Side-chain substitutions in a minibinder against a YtzH-like protein

The target was a YtzH-like protein from Bacillaceae: MPISQKDQLTLLQDLLRNHHTDTCGSKSECEQIARLVQSLQNQETIHQDLLPLLNDVDQYSKNGIESSDLNEHISSSKDVLAQWVDTMNQLI

The starting design was a 63-residue minibinder: SPREEAEKKIIKILRTLHAAMVAVRRALKKGPGGEDAEKARKTLKELDKAQVAFGDILEALLQ

Predicted complex (target, then binder):
């Protein structure tokens, strides 16, 4: 039985909120973000309003994995991280 | 079911690990010196390893 969509969204939100709050993180965290996004994107029951957010978060995580300065990547994304967490709060 | 309870525990463990990593990062930002900073950095490394291991378990459960 698969882990619930709500639990996956909650874990994703935790990771994004922590990047927003700390303005630092690890590439392992970016990999976990990418895994959760890909799992959520493949679920036909996902709220349609979350699909654009998931696409943008996917790009954020891939850019983080490939970045030469991850903490600068996270820090420069602070405002959009806040917007994603707020959007998820409204839709979870 | 026993499987559903195990899955809930994996989620709780991951959320707890995420919170612990935040706490350690905040402690490092307060500028401890010497052994305290080294201990905190080692702790953060071990928490990250655990997060990866339980993340792998979560991915297997998503299959």
């Amino acid at each position: 039985m698969p882990i619930s969509q709500k639990d996956q969204l909650t874990l994703l939100q935790d990771l994004l909120r922590n990047h927003h709050t700390d303005t630092c993180g690890s590439k392992s965290e970016c990999e976990q973000i990418a895994r959760l996004v890909q799992s959520l994107q493949n679920q036909e029951t996902i709220h349609q309003d979350l699909l654009p957010l998931l696409n943008d978060v996917d790009q954020y995580s891939k850019n983080g994995i490939e970045s030469s300065d991850l903490n600068e990547h996270i820090s420069s994304s602070k405002d959009v991280l806040a917007q994603w967490v707020d959007t998820m709060n409204q839709l979870i | 079911s026993p499987r559903e309870e195990a899955e809930k525990k994996i989620i709780k463990i991951l959320r707890t690990l995420h919170a612990a990593m935040v706490a350690v990062r905040r402690a490092l930002k307060k500028g401890p010196g010497g052994e305290d900073a080294e201990k905190a950095r080692k702790t953060l490394k071990e928490l990250d390893k655990a997060q990866v291991a339980f993340g792998d378990i979560l991915e297997a459960l998503l299959q």

The site was mostly helical, and the binder met it with two helices. Helix 1 ran from the target's N-terminus and I3, past L11, D14 and N18, to D22 and the loop beyond it. Helix 2 faced the target's S28, Q32 and R35. None of these binders was made or assayed, so all structures and effects on binding are predictions. Each variant was built on, and compared with, the best design up to that point, here called the working design.

D to E at position 56 was predicted to be neutral. The aspartate on helix 2 had formed a salt bridge with target R35, whereas the longer glutamate found no stable partner, suggesting that this bridge contributed little. The starting sequence remained the working design.

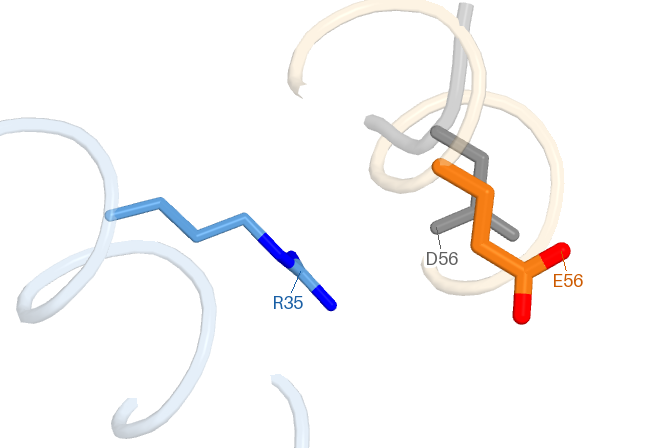
D to E at binder position 56, with the old side chain in gray, the new one in orange and target R35 in blue. Here and below, any dashes link polar atoms that lie close in one sampled model; a bond that most other predictions lack is treated as absent in the text.

I to A at position 11 underperformed badly in silico and was discarded. The isoleucine had rested against target I3, D7 and L11, while alanine only grazed D7 and L11. Binder L61 also lost touch with target I3. A methyl group was probably too small to cover this partly hydrophobic surface.

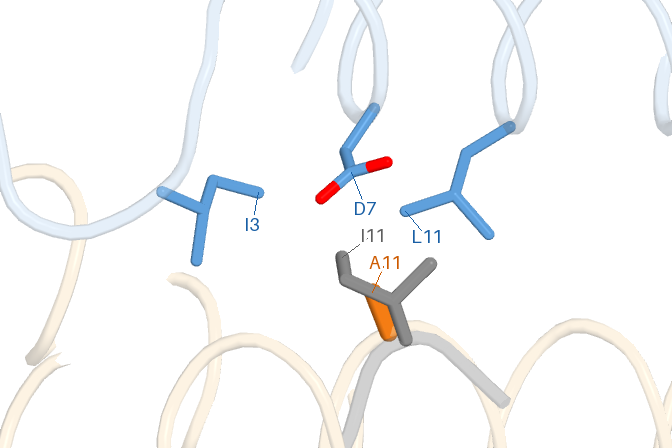
I to A at binder position 11, beside target I3, D7 and L11.

A variant with V to R at position 22 outperformed the starting sequence in silico and became the working design. Both side chains lay against target N18, so the direct contact did not explain the gain. The benefit may have been indirect, since binder H18 now leaned on target D14 and hydrogen-bonded to it.

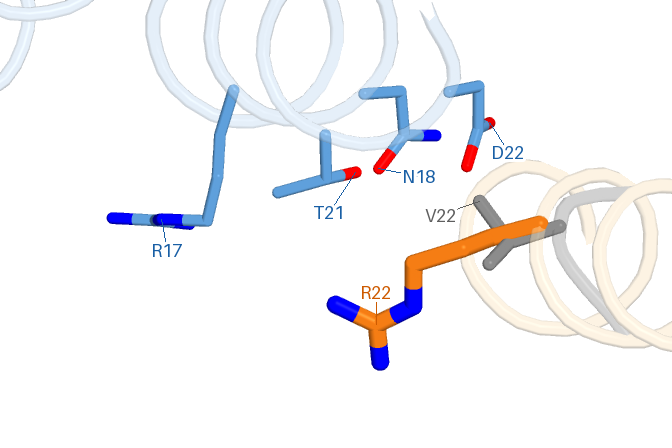
V to R at binder position 22, with target R17, N18, T21 and D22.

R to K at position 15 was predicted to be strongly deleterious, and arginine stayed. Lysine preserved both the contact with target T10 and the salt bridge to D14, and it even avoided the close approach to the like-charged target R17. However, binder H18 lost its interactions with D14. Positive charge alone seemed insufficient here; arginine's broad guanidinium group may have helped organize the polar side chains around that aspartate.

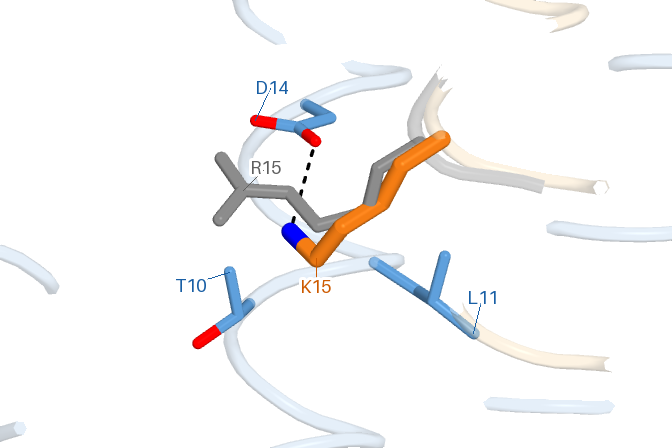
R to K at binder position 15, facing target T10, L11 and D14.

Together, E to I at position 7 and R to V at position 22 were predicted to be beneficial, and both entered the working design. Binder E7 had touched target I3, whereas the isoleucine sat against S4. Binder E4 now met target P2 and I3 and hydrogen-bonded to the backbone of S4. The restored valine still touched target N18, although the hydrogen bond from binder H18 to target D14 disappeared. Because this variant differed from the start only at position 7, its advantage over the start belonged to the isoleucine, which perhaps seated the target's N-terminal segment more favorably.

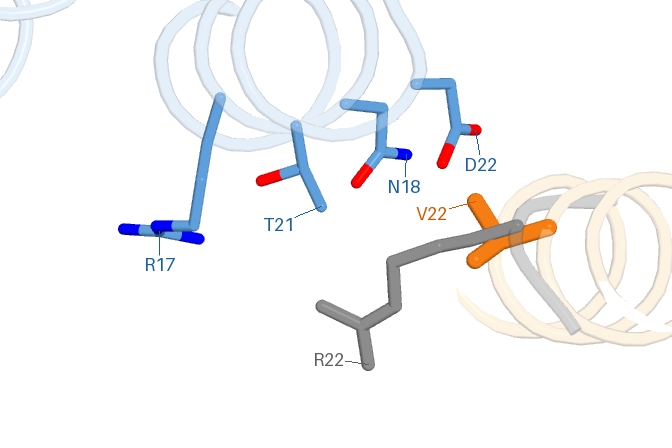
R to V at binder position 22, with target R17, N18, T21 and D22.

Combining L to K at position 14 with K to R at position 29 gave a variant that underperformed by a wide margin in silico. Binder L14 had made hydrophobic contact with target L11; the lysine instead hydrogen-bonded to target Q32. Binder R29 failed to keep its predecessor's hydrogen bond to the backbone of target D22. The binder also shifted on the target, and its E4 lost contacts with the N-terminal segment. Placing a charge on a nonpolar patch was a plausible cause, though the substitutions were not separated. Neither was kept.

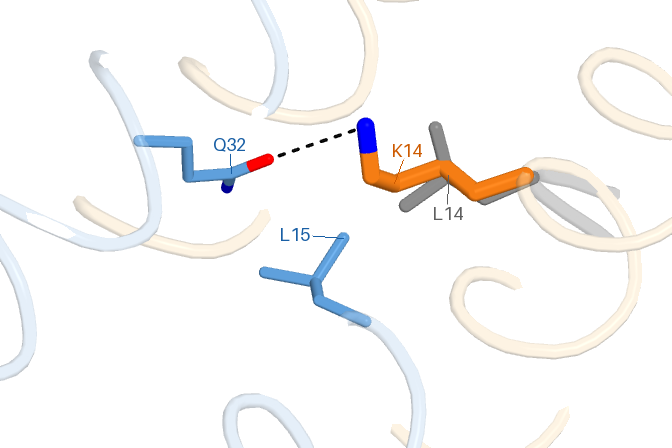
L to K at binder position 14, with target L15 and Q32 and the old binder superposed on the new pose.

R to H at position 15, paired with K to R at position 29, was predicted to be deleterious and was set aside. Histidine touched target T10, L11 and D14, but offered D14 a hydrogen bond in place of a salt bridge. Binder R29 traded the backbone hydrogen bond for a salt bridge with target D22, and binder E4 lost its hydrogen bonds to target S4. The mostly uncharged histidine may have been a poorer partner for D14, but position 29 could also have contributed.

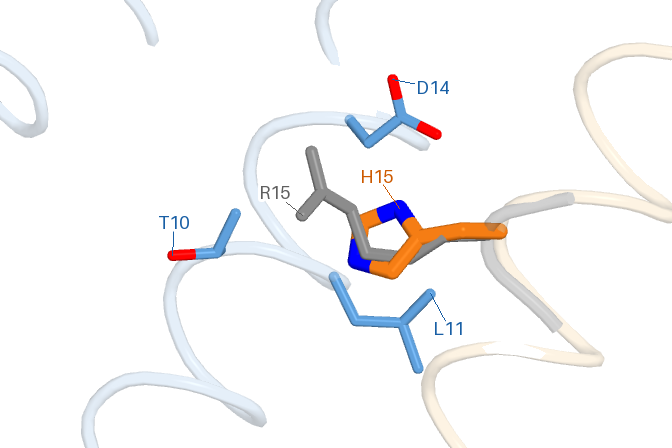
R to H at binder position 15, next to target T10, L11 and D14.

With L to Q at position 62, the predicted effect was neutral, so leucine was retained. It had packed against target Q8 and S39, and glutamine hydrogen-bonded to the same residues. This polar spot apparently accepted either kind of contact.

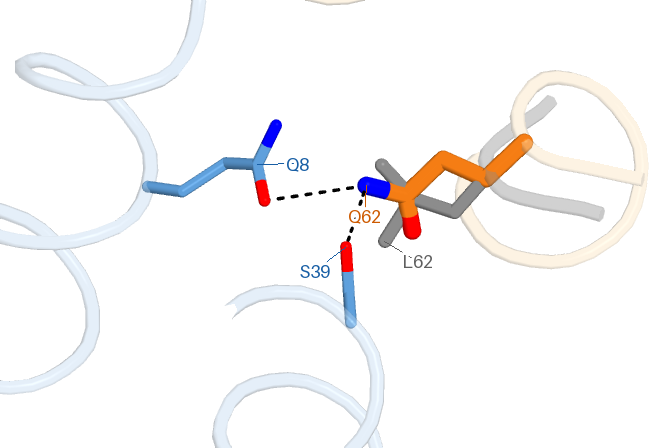
L to Q at binder position 62, alongside target Q8 and S39.

E to D at position 59 performed on a par with the working design in silico and was not adopted. The shorter acid still touched target R35 but no longer formed the salt bridge, implying that this charge pair was dispensable.

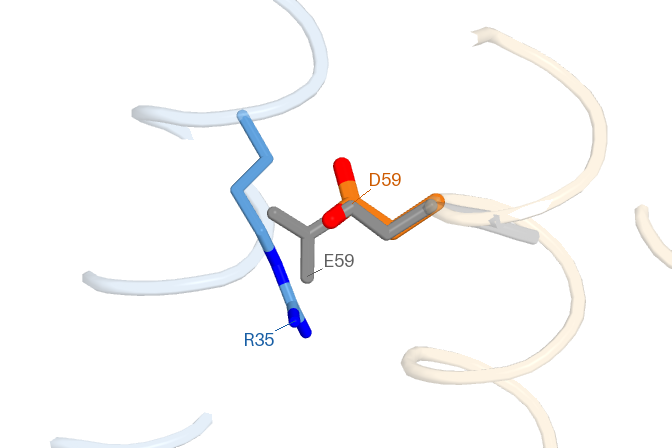
E to D at binder position 59, opposite target R35.

The pairing of L to S at position 14 and L to M at position 62 was predicted to be highly deleterious and was dropped. Where leucine had sat against target L11, serine only brushed L11 and L15. Methionine kept target Q8, left S39 and reached I3, R35 and L36, as the binder moved and its E4 lost contacts with target P2, I3 and S4. Both variants lacking L14 had thus shifted and fared much worse, which pointed to that leucine as an anchor, although each carried another substitution.

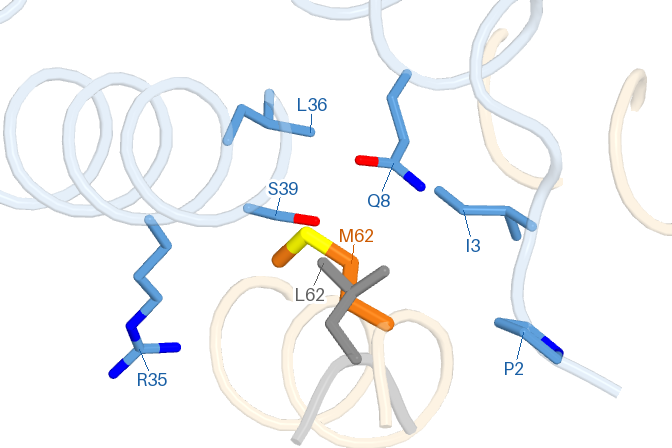
L to M at binder position 62, among target P2, I3, Q8, R35, L36 and S39.

D to L at position 48 and E to Y at position 59 were jointly predicted to be neutral. Leucine replaced hydrogen bonds to target S26 and S28 with simple contact against S26, while tyrosine lay against target R35 without the former salt bridge. Either those polar interactions mattered little or the new packing offset their loss. The working design was unchanged.

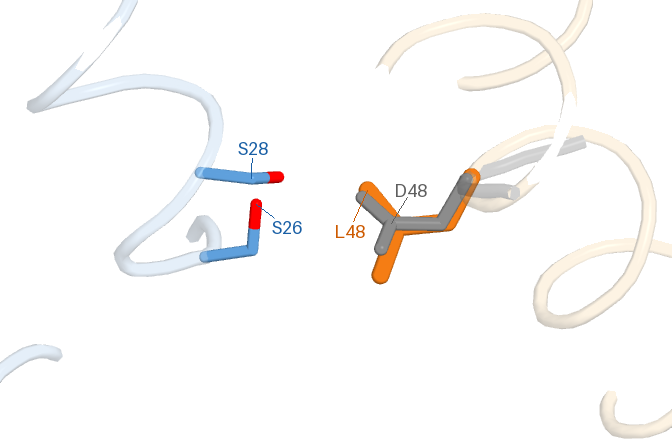
D to L at binder position 48, near target S26 and S28.

E to D at position 4 made no appreciable difference in silico, and glutamate stayed. Aspartate kept the contact with target I3 but gave up P2 and the hydrogen bonds to S4. Those interactions therefore looked less important than their loss in earlier variants might have suggested.

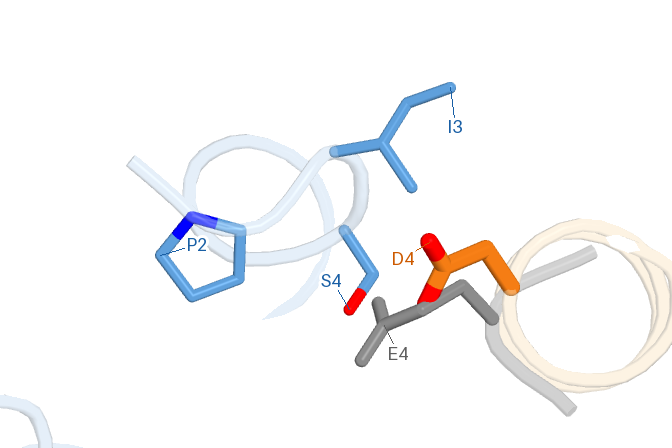
E to D at binder position 4, with target P2, I3 and S4.

For R to V at position 26, the prediction was neutral, and the substitution was not carried forward. Arginine had formed a salt bridge with target D22, whereas valine made no persistent contact. Charge pairs at the edge of an interface compete with water, which may explain why this one was not missed.

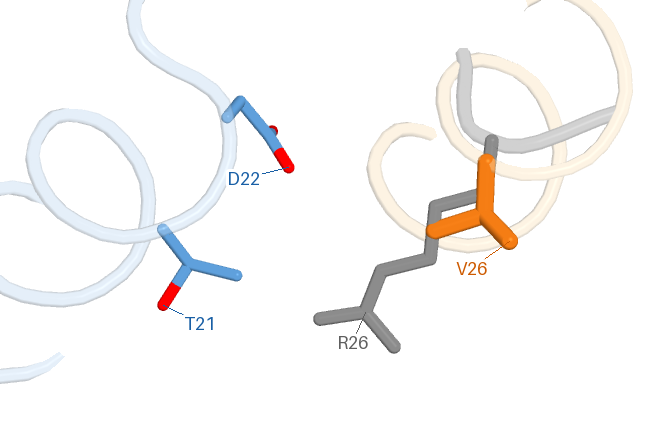
R to V at binder position 26, beside target T21 and D22.

Q to F at position 51 outperformed the working design in silico and was carried forward. Glutamine had hydrogen-bonded to target S28; the phenyl ring spread across S28, E29 and Q32. Although those residues are polar, their methylene groups offer a surface that a ring can cover, and this broader packing probably accounted for the gain. On helix 1, binder R15 also picked up target L11, while H18 touched target D14 and hydrogen-bonded to N18.

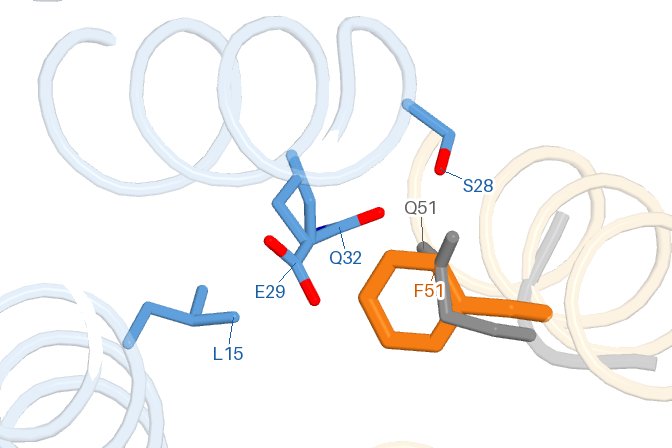
Q to F at binder position 51, with target L15, S28, E29 and Q32.

D to Y at position 56 was predicted to be neutral, leaving aspartate in place. Tyrosine only skimmed target R35, and the salt bridges to that arginine from binder positions 56 and 59 both vanished. Even their combined loss appeared tolerable.

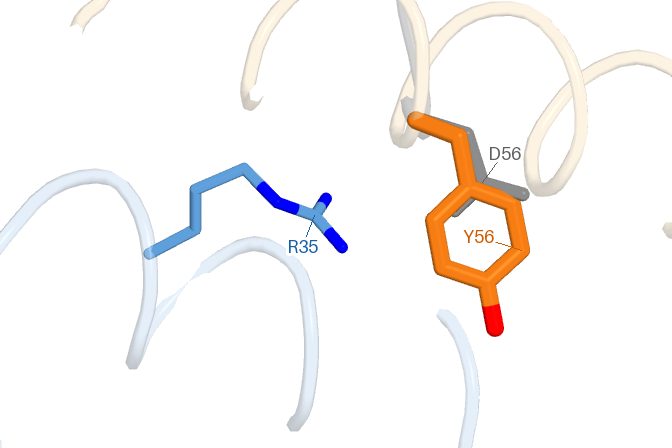
D to Y at binder position 56, near target R35.

The variant with K to N at position 8 roughly matched the working design in silico and did not replace it. Asparagine kept lysine's contacts with target S4 and D7 but lost I3, so the long, charged side chain seemed unnecessary.

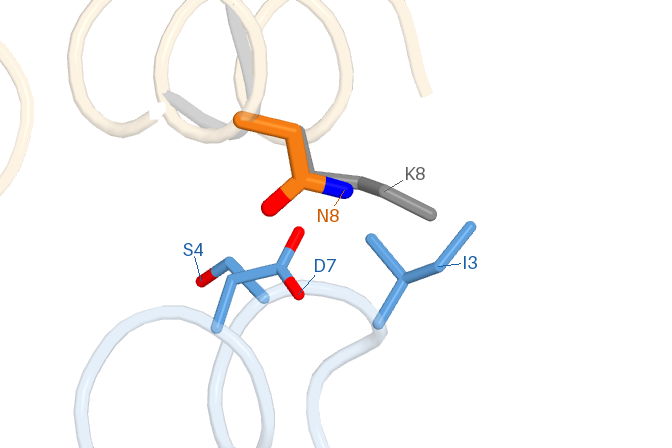
K to N at binder position 8, facing target I3, S4 and D7.

E to M at position 4, combined with R to T at position 25, underperformed severely in silico and was rejected. Methionine held none of glutamate's contacts with target P2, I3 and S4, and binder I7 and K8 lost nearby contacts too. Threonine touched target C24, where arginine had lain against G25 and formed a salt bridge with E29. The tolerance for aspartate at position 4 cast some suspicion on the loss of R25, but aspartate had preserved a charge that methionine removed, so either substitution could have been responsible.

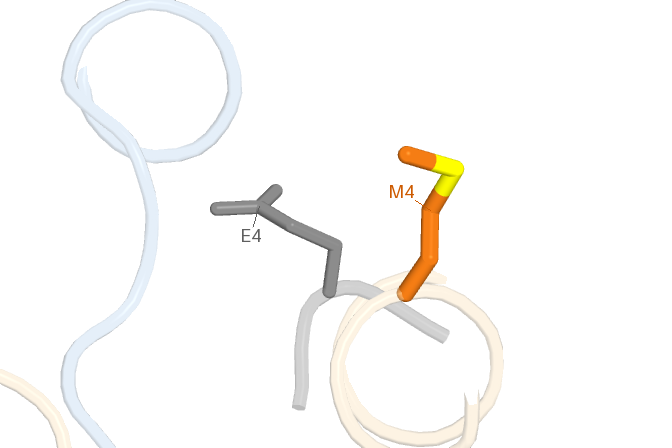
E to M at binder position 4, with the old binder superposed on the new pose and no target residue near enough to draw.

The best design overall carried E to I at position 7 and Q to F at position 51. It far outperformed the start in silico, and its interface was modelled with confidence.

Its sequence was: SPREEAIKKIIKILRTLHAAMVAVRRALKKGPGGEDAEKARKTLKELDKAFVAFGDILEALLQ

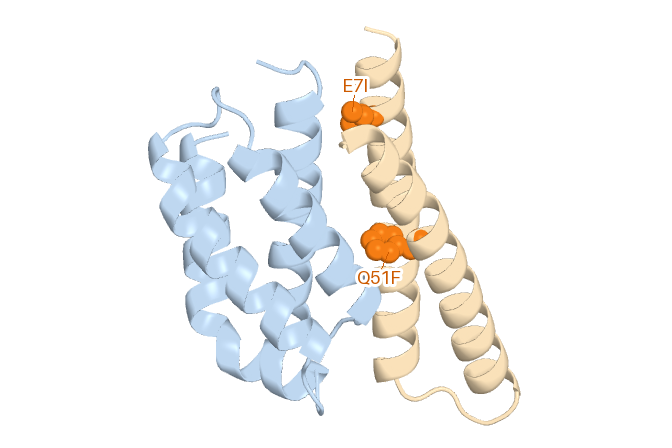
The whole final complex, with the target in pale blue, the binder in pale orange and the side chains that differ from the start as orange spheres.

Against this target, the predictions favored large aliphatic side chains at binder positions 11 and 14, covering target L11, and arginine at position 15, paired with target D14. They preferred isoleucine to glutamate at position 7, beside the target's N-terminal segment, and phenylalanine to glutamine at position 51, over target S28, E29 and Q32. Arginine at position 22 helped in the starting background but was never combined with I7. An acid at position 4 and arginine at position 25 seemed worth preserving, though the evidence for them, as for L14, came from paired substitutions.

Binder positions 8, 26, 48, 56, 59 and 62 tolerated the alternatives in the neutral variants, and the salt bridges to target R35 appeared to add little to predicted binding. The changes to avoid lay chiefly along helix 1, where the predictions disfavored a small residue at position 11, lysine and possibly histidine at position 15, replacing E4 and R25 together, and probably any polar or charged side chain at position 14.